The target is the UPF0102 protein SAMN06296020_103104 from Clostridiaceae, or possibly one domain of it. Its binding site spans strands, a helix and nearby loops, and mixes hydrophobic side chains with basic ones. The binder is a 116-residue nanobody, numbered sequentially along its chain rather than by an antibody scheme. All structures and effects on binding described here are computed predictions, not laboratory measurements.

Target sequence: MNQVTGKAGEQAALKHLIENGYQLVHRNYRCRLGEVDLIMRREKMLIFVEVKTRKSTQYGLPRESVTYAKQKKIYQIAQQYIQRYRINHLLFRFDVIEILCKNGEEQINHIENAFFFNG

Starting nanobody: QVQLVESGGGLVQPGGRLRLSCAASGFTSRPVIMQWYRQSPGTERELVAAIFVETGVTDYGDSVKGRFTISRDNAKTTVYLEMNSLKPEDTATYYCSAHDDDREYWGRGTQVTVSS

Computed backbone of the complex, before any changes:
């Protein structure tokens, strides 16, 4: 249970991503608009990752989705990041990683292309 | 005050090599990204290479990929551009830039001329 804190969850997600060929670009990026948990790169893709930690003692609890408001916020942060650092030559994608701690074990669900935002 | 000082430019023959350096000073916090751009007269500045300072992740413009290498010295916040197999088309003023959380900074540039 104590392994499923915000920081512990982010570390587990980062380890998973690195093991799967992603490179860390930025961790806990903060700006006036908010925060993105992880920014990763894979080939010509920049991936903005939201990490969700679920505290559960039982398998099968309802999954929380990323709200529309949060999706909009992450999209706006991504646009600002790309413009500020002049990374307009990469594609970008939004992923969610869910961390479920059950019986002292971490279960990782990596949802690629978890959302798109069209205004 | 923040300063970026480029060095290492010059005249070189086609197929030659140069190493550019960008020495950064005056930052109160480490830059997020450092980049090399180049510009010929009458054109827009073109991204050559970038490095994310914290993680060492690099990126390159398509025209220089495989020939140029960006690297850093984290202890001194110096960034290098190793330029191999130089072509006349690489002739340009090369600029270093750095971005912290608040501002973008530019050096004055160093001239690279590739000519026989």
């Amino acid at each position: 249970m104590n392994q499923v804190t915000g920081k512990a969850g982010e570390q587990a997600a980062l380890k998973h991503l690195i093991e799967n060929g992603y490179q860390l670009v930025h961790r806990n990026y903060r700006c006036r608009l908010g925060e993105v948990d992880l920014i990763m790169r894979r080939e010509k893709m920049l991936i903005f990752v939201e990490v969700k930690t679920r505290k559960s003692t039982q398998y099968g609890l309802p999954r929380e989705s990323v709200t529309y408001a949060k999706q909009k916020k992450i999209y706006q942060i991504a646009q600002q990041y790309i413009q500020r650092y002049r990374i307009n030559h990469l594609l970008f994608r939004f992923d969610v990683i869910e961390i479920l701690c059950k019986n002292g074990e971490e279960q990782i669900n990596h949802i690629e292309n978890a959302f798109f935002f069209n205004g | 005050q923040v300063q970026l000082v480029e060095s290492g430019g010059g005249l070189v023959q086609p197929g030659g090599r140069l190493r550019l350096s960008c020495a950064a000073s005056g930052f109160t916090s480490r830059p997020v990204i450092m980049q090399w751009y180049r510009q010929s007269p009458g054109t827009e500045r073109e991204l050559v290479a970038a490095i994310f300072v914290e993680t060492g992740v690099t990126d390159y413009g398509d025209s220089v990929k495989g020939r140029f290498t960006i690297s850093r010295d984290n202890a001194k916040t110096t960034v290098y551009l190793e330029m191999n197999s130089l072509k006349p088309e690489d002739t340009a003023t090369y600029y270093c830039s750095a971005h912290d959380d608040d501002r973008e900074y530019w050096g004055r540039g160093t001239q690279v001329t590739v000519s026989s």

In the starting complex, the binder's CDR1 sits against target Y85 at the end of the helix. CDR2 covers the strand residues Q23 to V25 and reaches R41, I87 and H89, while CDR3 faces target R84 to R86. Each step mutates the working design, meaning the best design so far, and is judged against it.

We begin in CDR1. Should the binder carry Q35V, its affinity for the target is predicted to fall sharply. Binder Q35 hydrogen-bonds to the backbone of target Y85, and with valine the model cannot place the binder reliably. Valine is shorter and has no polar group, so the loss of that bond is a likely cause.

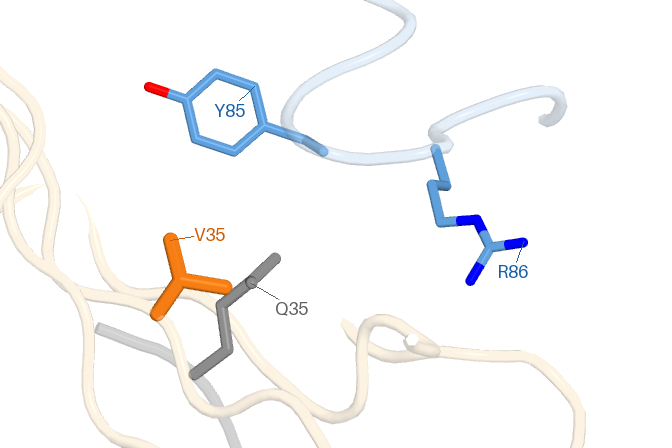
Q35V beside target Y85 and R86, with the old side chain in gray, the new one in orange and target residues in blue. Here and below, any dashes link polar atoms that lie close in one sampled model; the text goes by what most predictions agree on, which may be fewer bonds.

Carrying F52W in CDR2, the binder is predicted to bind better than the working design. The phenylalanine rests against target V25 and I87. Tryptophan keeps that packing and adds a hydrogen bond to target Y81. Nearby, binder V57 gains contact with V25, while binder D59 loses its packing against R41. The indole probably suits this patch because it offers both a broad nonpolar face and an NH donor. F52W is carried forward.

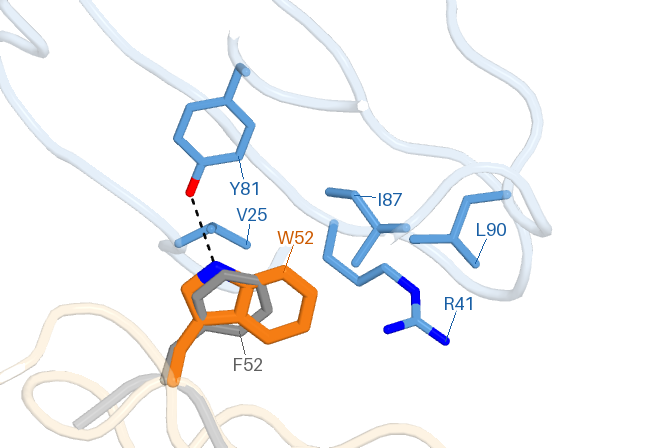
F52W with target V25, R41, Y81, I87 and L90.

Next comes I33L in CDR1, and predicted binding deteriorates. Isoleucine and leucine both lie against target Y85, so the contacts do not explain the loss. The two are isomers that branch at different carbons, which suggests that shape matters here.

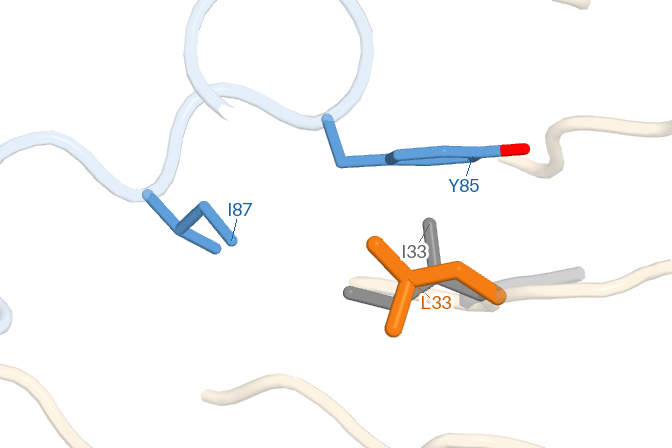
I33L with target Y85 and I87.

The model estimates that T55I, in CDR2, greatly diminishes binding. Binder T55 touches target L24 and V25 and hydrogen-bonds to the L24 backbone. Isoleucine lacks the hydroxyl for that bond, and the variant yields no trustworthy complex. We cannot tell whether the missing bond or the fit of the new side chain is responsible.

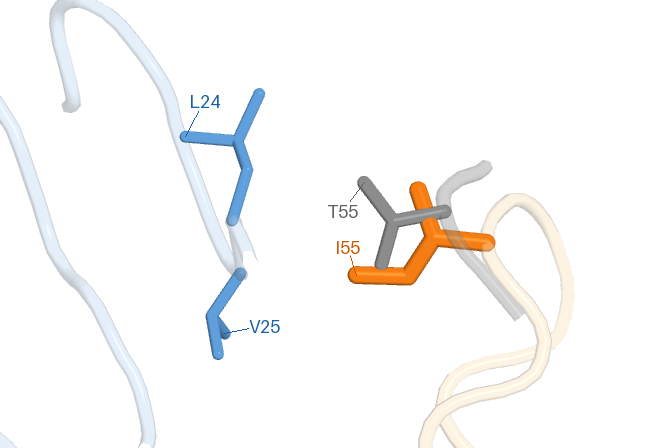
T55I with target L24 and V25.

The pair T55M and D100L seems to hurt binding in the prediction. Methionine keeps contact with target L24 but gives up V25 and the backbone hydrogen bond. In CDR3, binder D100 only grazes target Y85, and leucine makes no lasting contact, although binder D102 gains a salt bridge to target R84. Poorer coverage of the strand may contribute, but this step cannot separate the two mutations.

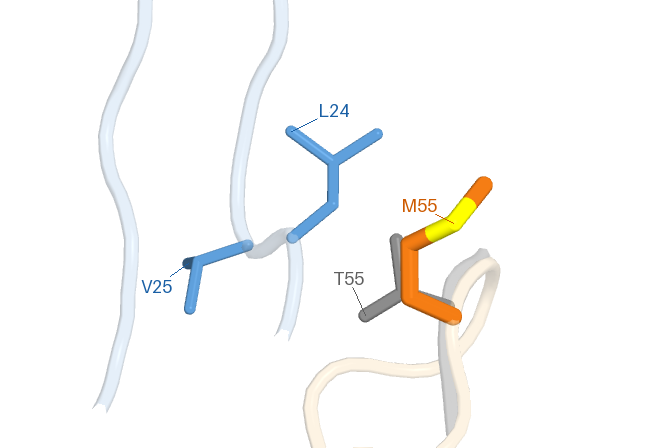
T55M with target L24 and V25.

With I33L and H99M together, the binder is predicted to perform far worse than the working design. Binder I33 contacts target Y85, while H99 in CDR3 lies against R84 and Y85 and hydrogen-bonds to the R84 backbone. The double mutant has no reliable docked arrangement. Since I33L alone costs less, replacing the polar ring with methionine probably adds to the damage.

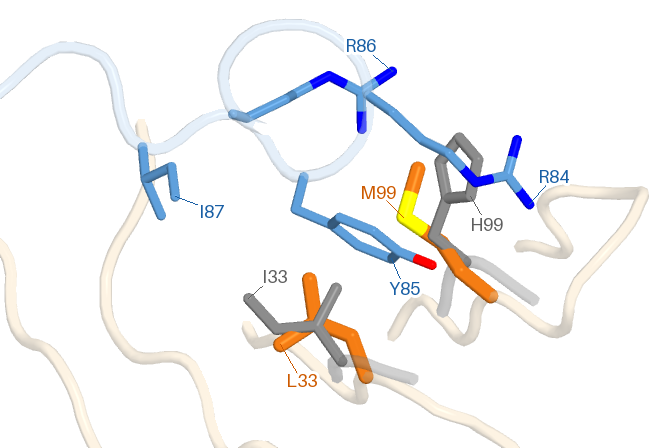
H99M and I33L with target R84, Y85, R86 and I87.

Should the binder carry E104D in CDR3, its affinity is expected to rise. The glutamate forms a salt bridge with target R86, whereas the aspartate, shorter by one methylene, pairs with R84. Binder D100 also engages R84, through a backbone hydrogen bond and a salt bridge, and D59 regains its packing against target R41. The shorter acid appears to let the loop settle around R84. E104D joins the working design.

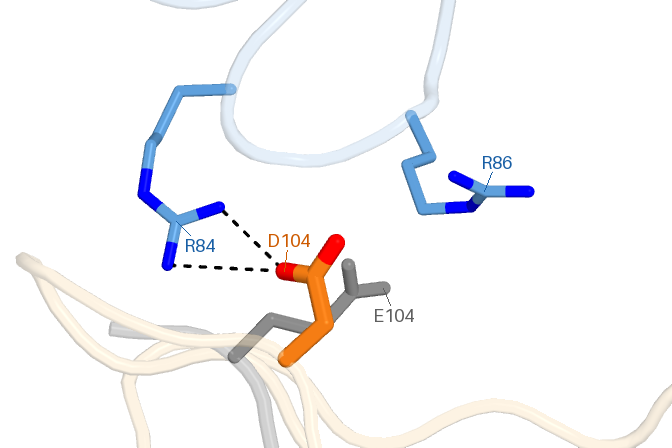
E104D with target R84 and R86.

Carrying D100L and R103K, the binder binds far worse than the working design, according to the model. Binder D100 and R103 both make backbone hydrogen bonds to target R84, and D100 adds its salt bridge. Neither replacement holds on to the target, and D104 loses its bridge too. New contacts, from binder Y37 and W106 to target R86 and from D102 to R84, do not compensate. Notice that side-chain changes can undo backbone bonds, presumably by reshaping the loop.

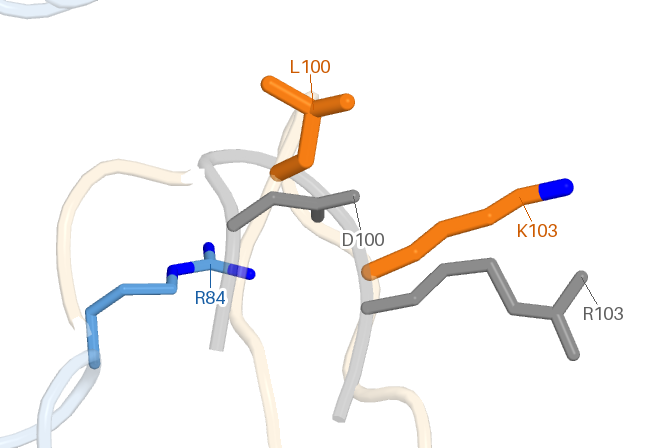
D100L and R103K with target R84.

For D100E, predicted binding deteriorates sharply. Glutamate keeps the backbone hydrogen bond to target R84 but not the salt bridge, and binder D102 loses its own backbone bond to R84. The charge is unchanged, so the extra length is probably what disturbs the loop.

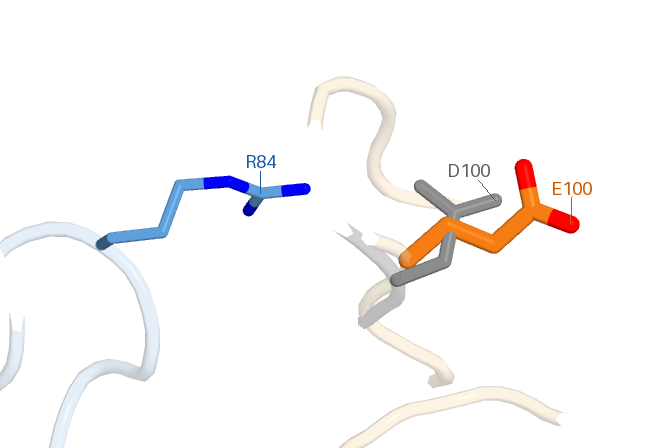
D100E with target R84.

The model estimates that T58I with R103N leaves binding about the same. Binder T58, in CDR2, makes a backbone hydrogen bond to target R41, which isoleucine only brushes. Asparagine at 103 preserves the backbone bond to target R84, though the D100 salt bridge disappears. Neither original side chain seems essential, unless the two effects cancel. The working design stays as it is.

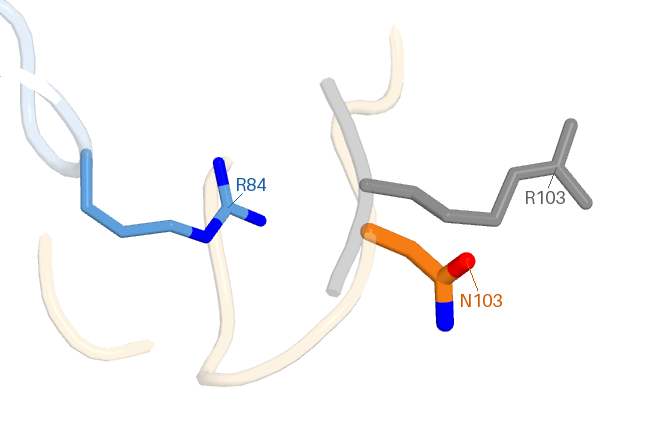
R103N with target R84.

D59R, in CDR2, seems to hurt modelled binding badly. Binder D59 nestles against target R41 and H89, forming a salt bridge with the first and a hydrogen bond with the second. With arginine, no dependable complex emerges. A long positive side chain facing R41 would plausibly turn attraction into repulsion and crowd the site.

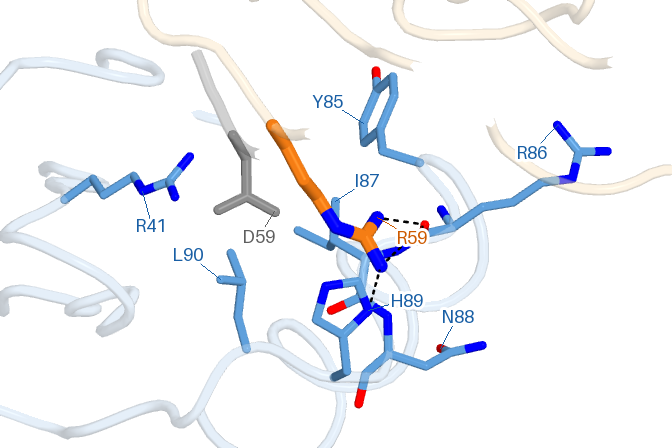
D59R with target R41, H89 and nearby residues.

Against the target, the I33A form is predicted to perform far worse than the working design. Isoleucine lies against target Y85, and with alanine the model finds no convincing placement. A methyl group is probably too small to support the ring. Taken with I33L, this suggests that the position needs both bulk and a particular shape.

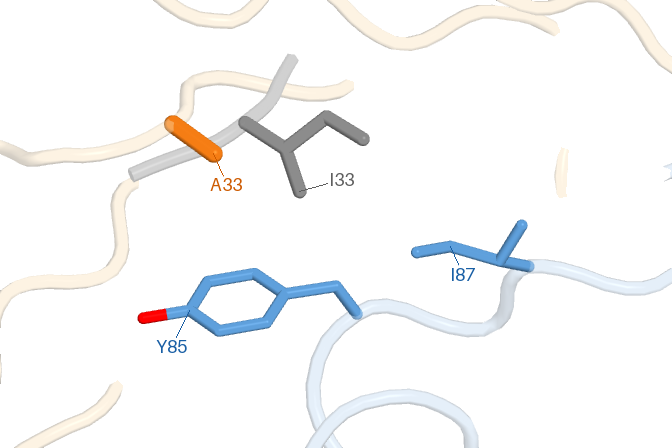
I33A with target Y85 and I87.

Should the binder carry D104G, its affinity is predicted to fall. Glycine cannot make the aspartate's salt bridge to target R84, and binder D100 and D102 lose their bonds to that residue as well. Binder Q35 and S97 gain hydrogen bonds to target R86, and H99 gains one to the R84 backbone, which may soften the loss. D104 seems to help organize its neighbors.

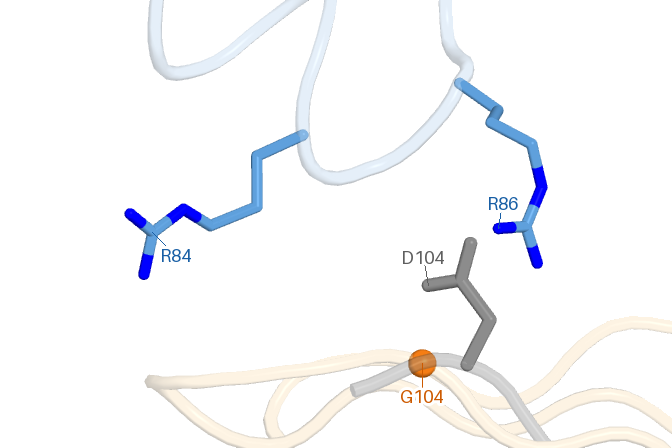
D104G with target R84 and R86.

Carrying V32K and H99E, the binder is expected to bind far worse than the working design. Binder V32, in CDR1, touches target H26 and Y85, while H99 now rests against Y85 and R86. The variant cannot be docked with any certainty. Both mutations put a charge beside the Y85 ring, where burial may be costly, but neither can be blamed individually.

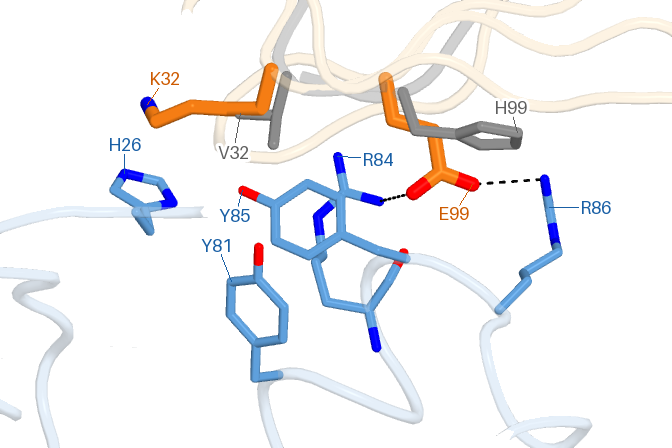
H99E and V32K with target H26, Y81, R84, Y85 and R86.

For D100L on its own, predicted binding deteriorates sharply. The aspartate's salt bridge and backbone bond to target R84 give way to a glancing contact, and binder D102 loses its backbone bond too. This mutation alone could therefore account for the result with R103K. Since glutamate also fares badly, the loop appears to need a short acid here.

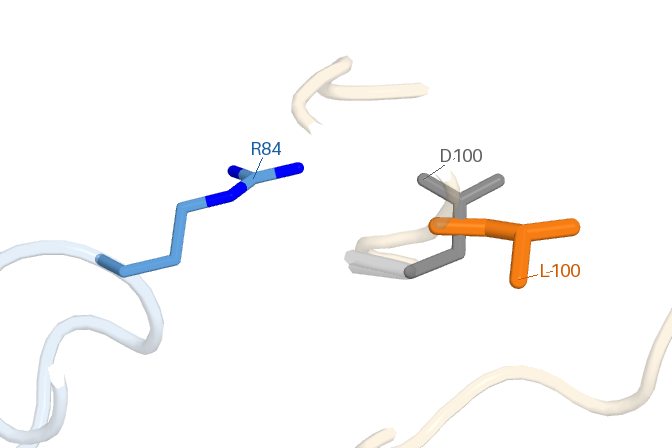
D100L with target R84.

The model estimates that R103V with D104H greatly diminishes binding. Valine loses the backbone bond from position 103 to target R84. Histidine abandons the R84 salt bridge and instead leans against and hydrogen-bonds to R86. Binder H99 gains a bond to the R84 backbone, but D100 and D102 lose their bonds to R84. The pattern resembles D104G, although the share due to each mutation is unknown.

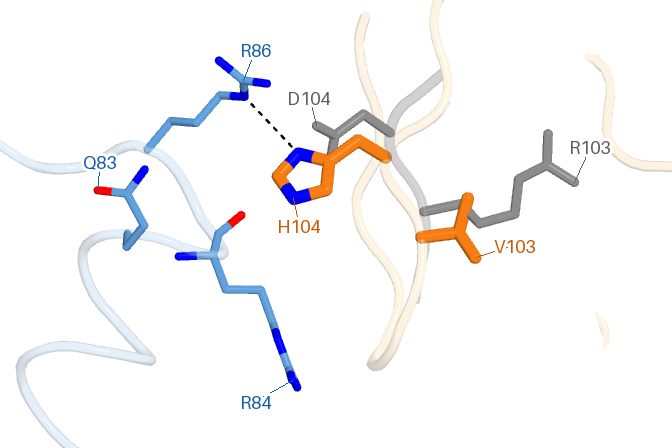
D104H and R103V with target Q83, R84 and R86.

T55Y together with T58Q seems to help binding in the prediction. Tyrosine keeps contact with target L24 and V25 without threonine's hydrogen bond to the L24 backbone, and glutamine keeps the backbone bond to target R41. The D100 salt bridge is lost, so neither it nor the L24 bond is indispensable. A flat ring may cover the strand better than isoleucine or methionine, but the contacts do not clearly explain the gain, and the credit belongs to the pair. Both mutations enter the working design.

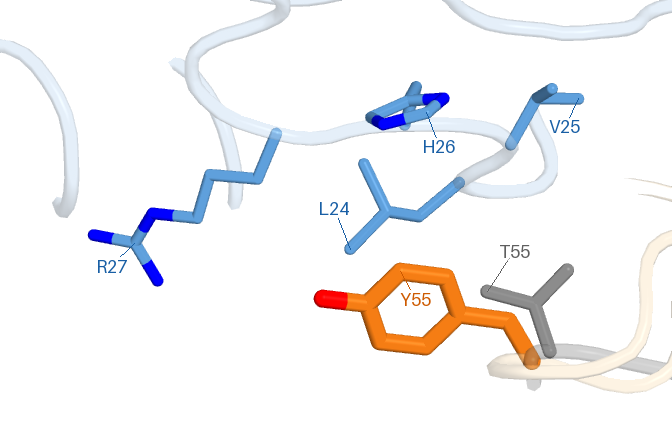
T55Y with target L24, V25, H26 and R27.

With D59S and D102N, the binder is predicted to perform far worse than the working design, and its position on the target becomes uncertain. Serine cannot reproduce the salt bridge from binder D59 to target R41, and may be too short to reach H89. Binder D102 by now makes only slight contact with target R84. That makes D59S the likelier cause, consistent with D59R, though it is not tested alone.

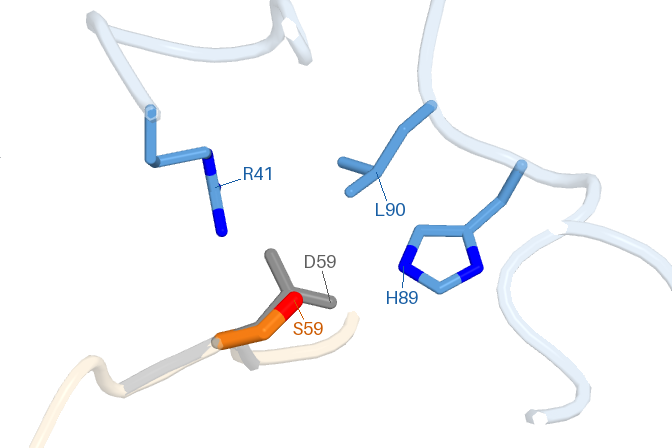
D59S, with the variant laid onto the earlier design's pose, beside target R41, H89 and L90.

The best design overall carries F52W, T55Y, T58Q and E104D. It is predicted to bind far better than the starting nanobody, and its interface is modelled with confidence, with binder D104 now bridging both target R84 and R86.

Final nanobody: QVQLVESGGGLVQPGGRLRLSCAASGFTSRPVIMQWYRQSPGTERELVAAIWVEYGVQDYGDSVKGRFTISRDNAKTTVYLEMNSLKPEDTATYYCSAHDDDRDYWGRGTQVTVSS

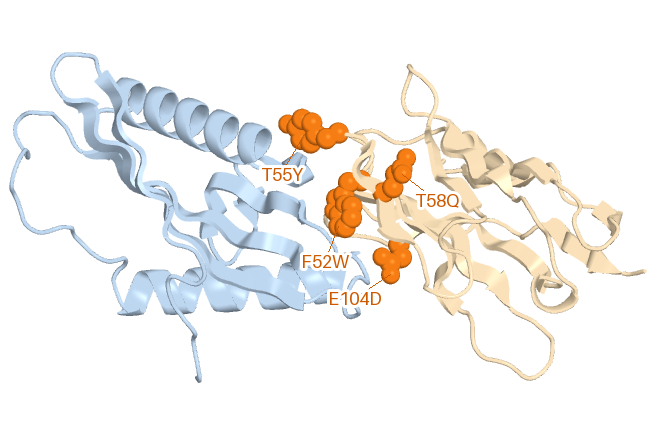
The whole final complex, with the target in pale blue, the binder in pale orange and the side chains that differ from the start as orange spheres.

What does this target want from a binder? Around target Y85, the predictions favor isoleucine at binder position 33 and glutamine at 35 to bond with the target backbone. V32 and H99 are best kept, though they are changed only in pairs. Over target L24, V25 and I87, the predictions favor aromatic rings: tryptophan at 52, which also bonds to Y81, and tyrosine at 55, supported only in combination with Q58.

Opposite the target's arginines, the predictions favor aspartates, at binder position 59 for R41 and at 100 and 104 for R84 and R86. Positions 58 and 103 bond through their backbones and seem to allow some variation. They disfavor removing or lengthening those aspartates, placing a positive charge opposite R41, shrinking or reshaping I33, and putting valine at 35 or isoleucine at 55.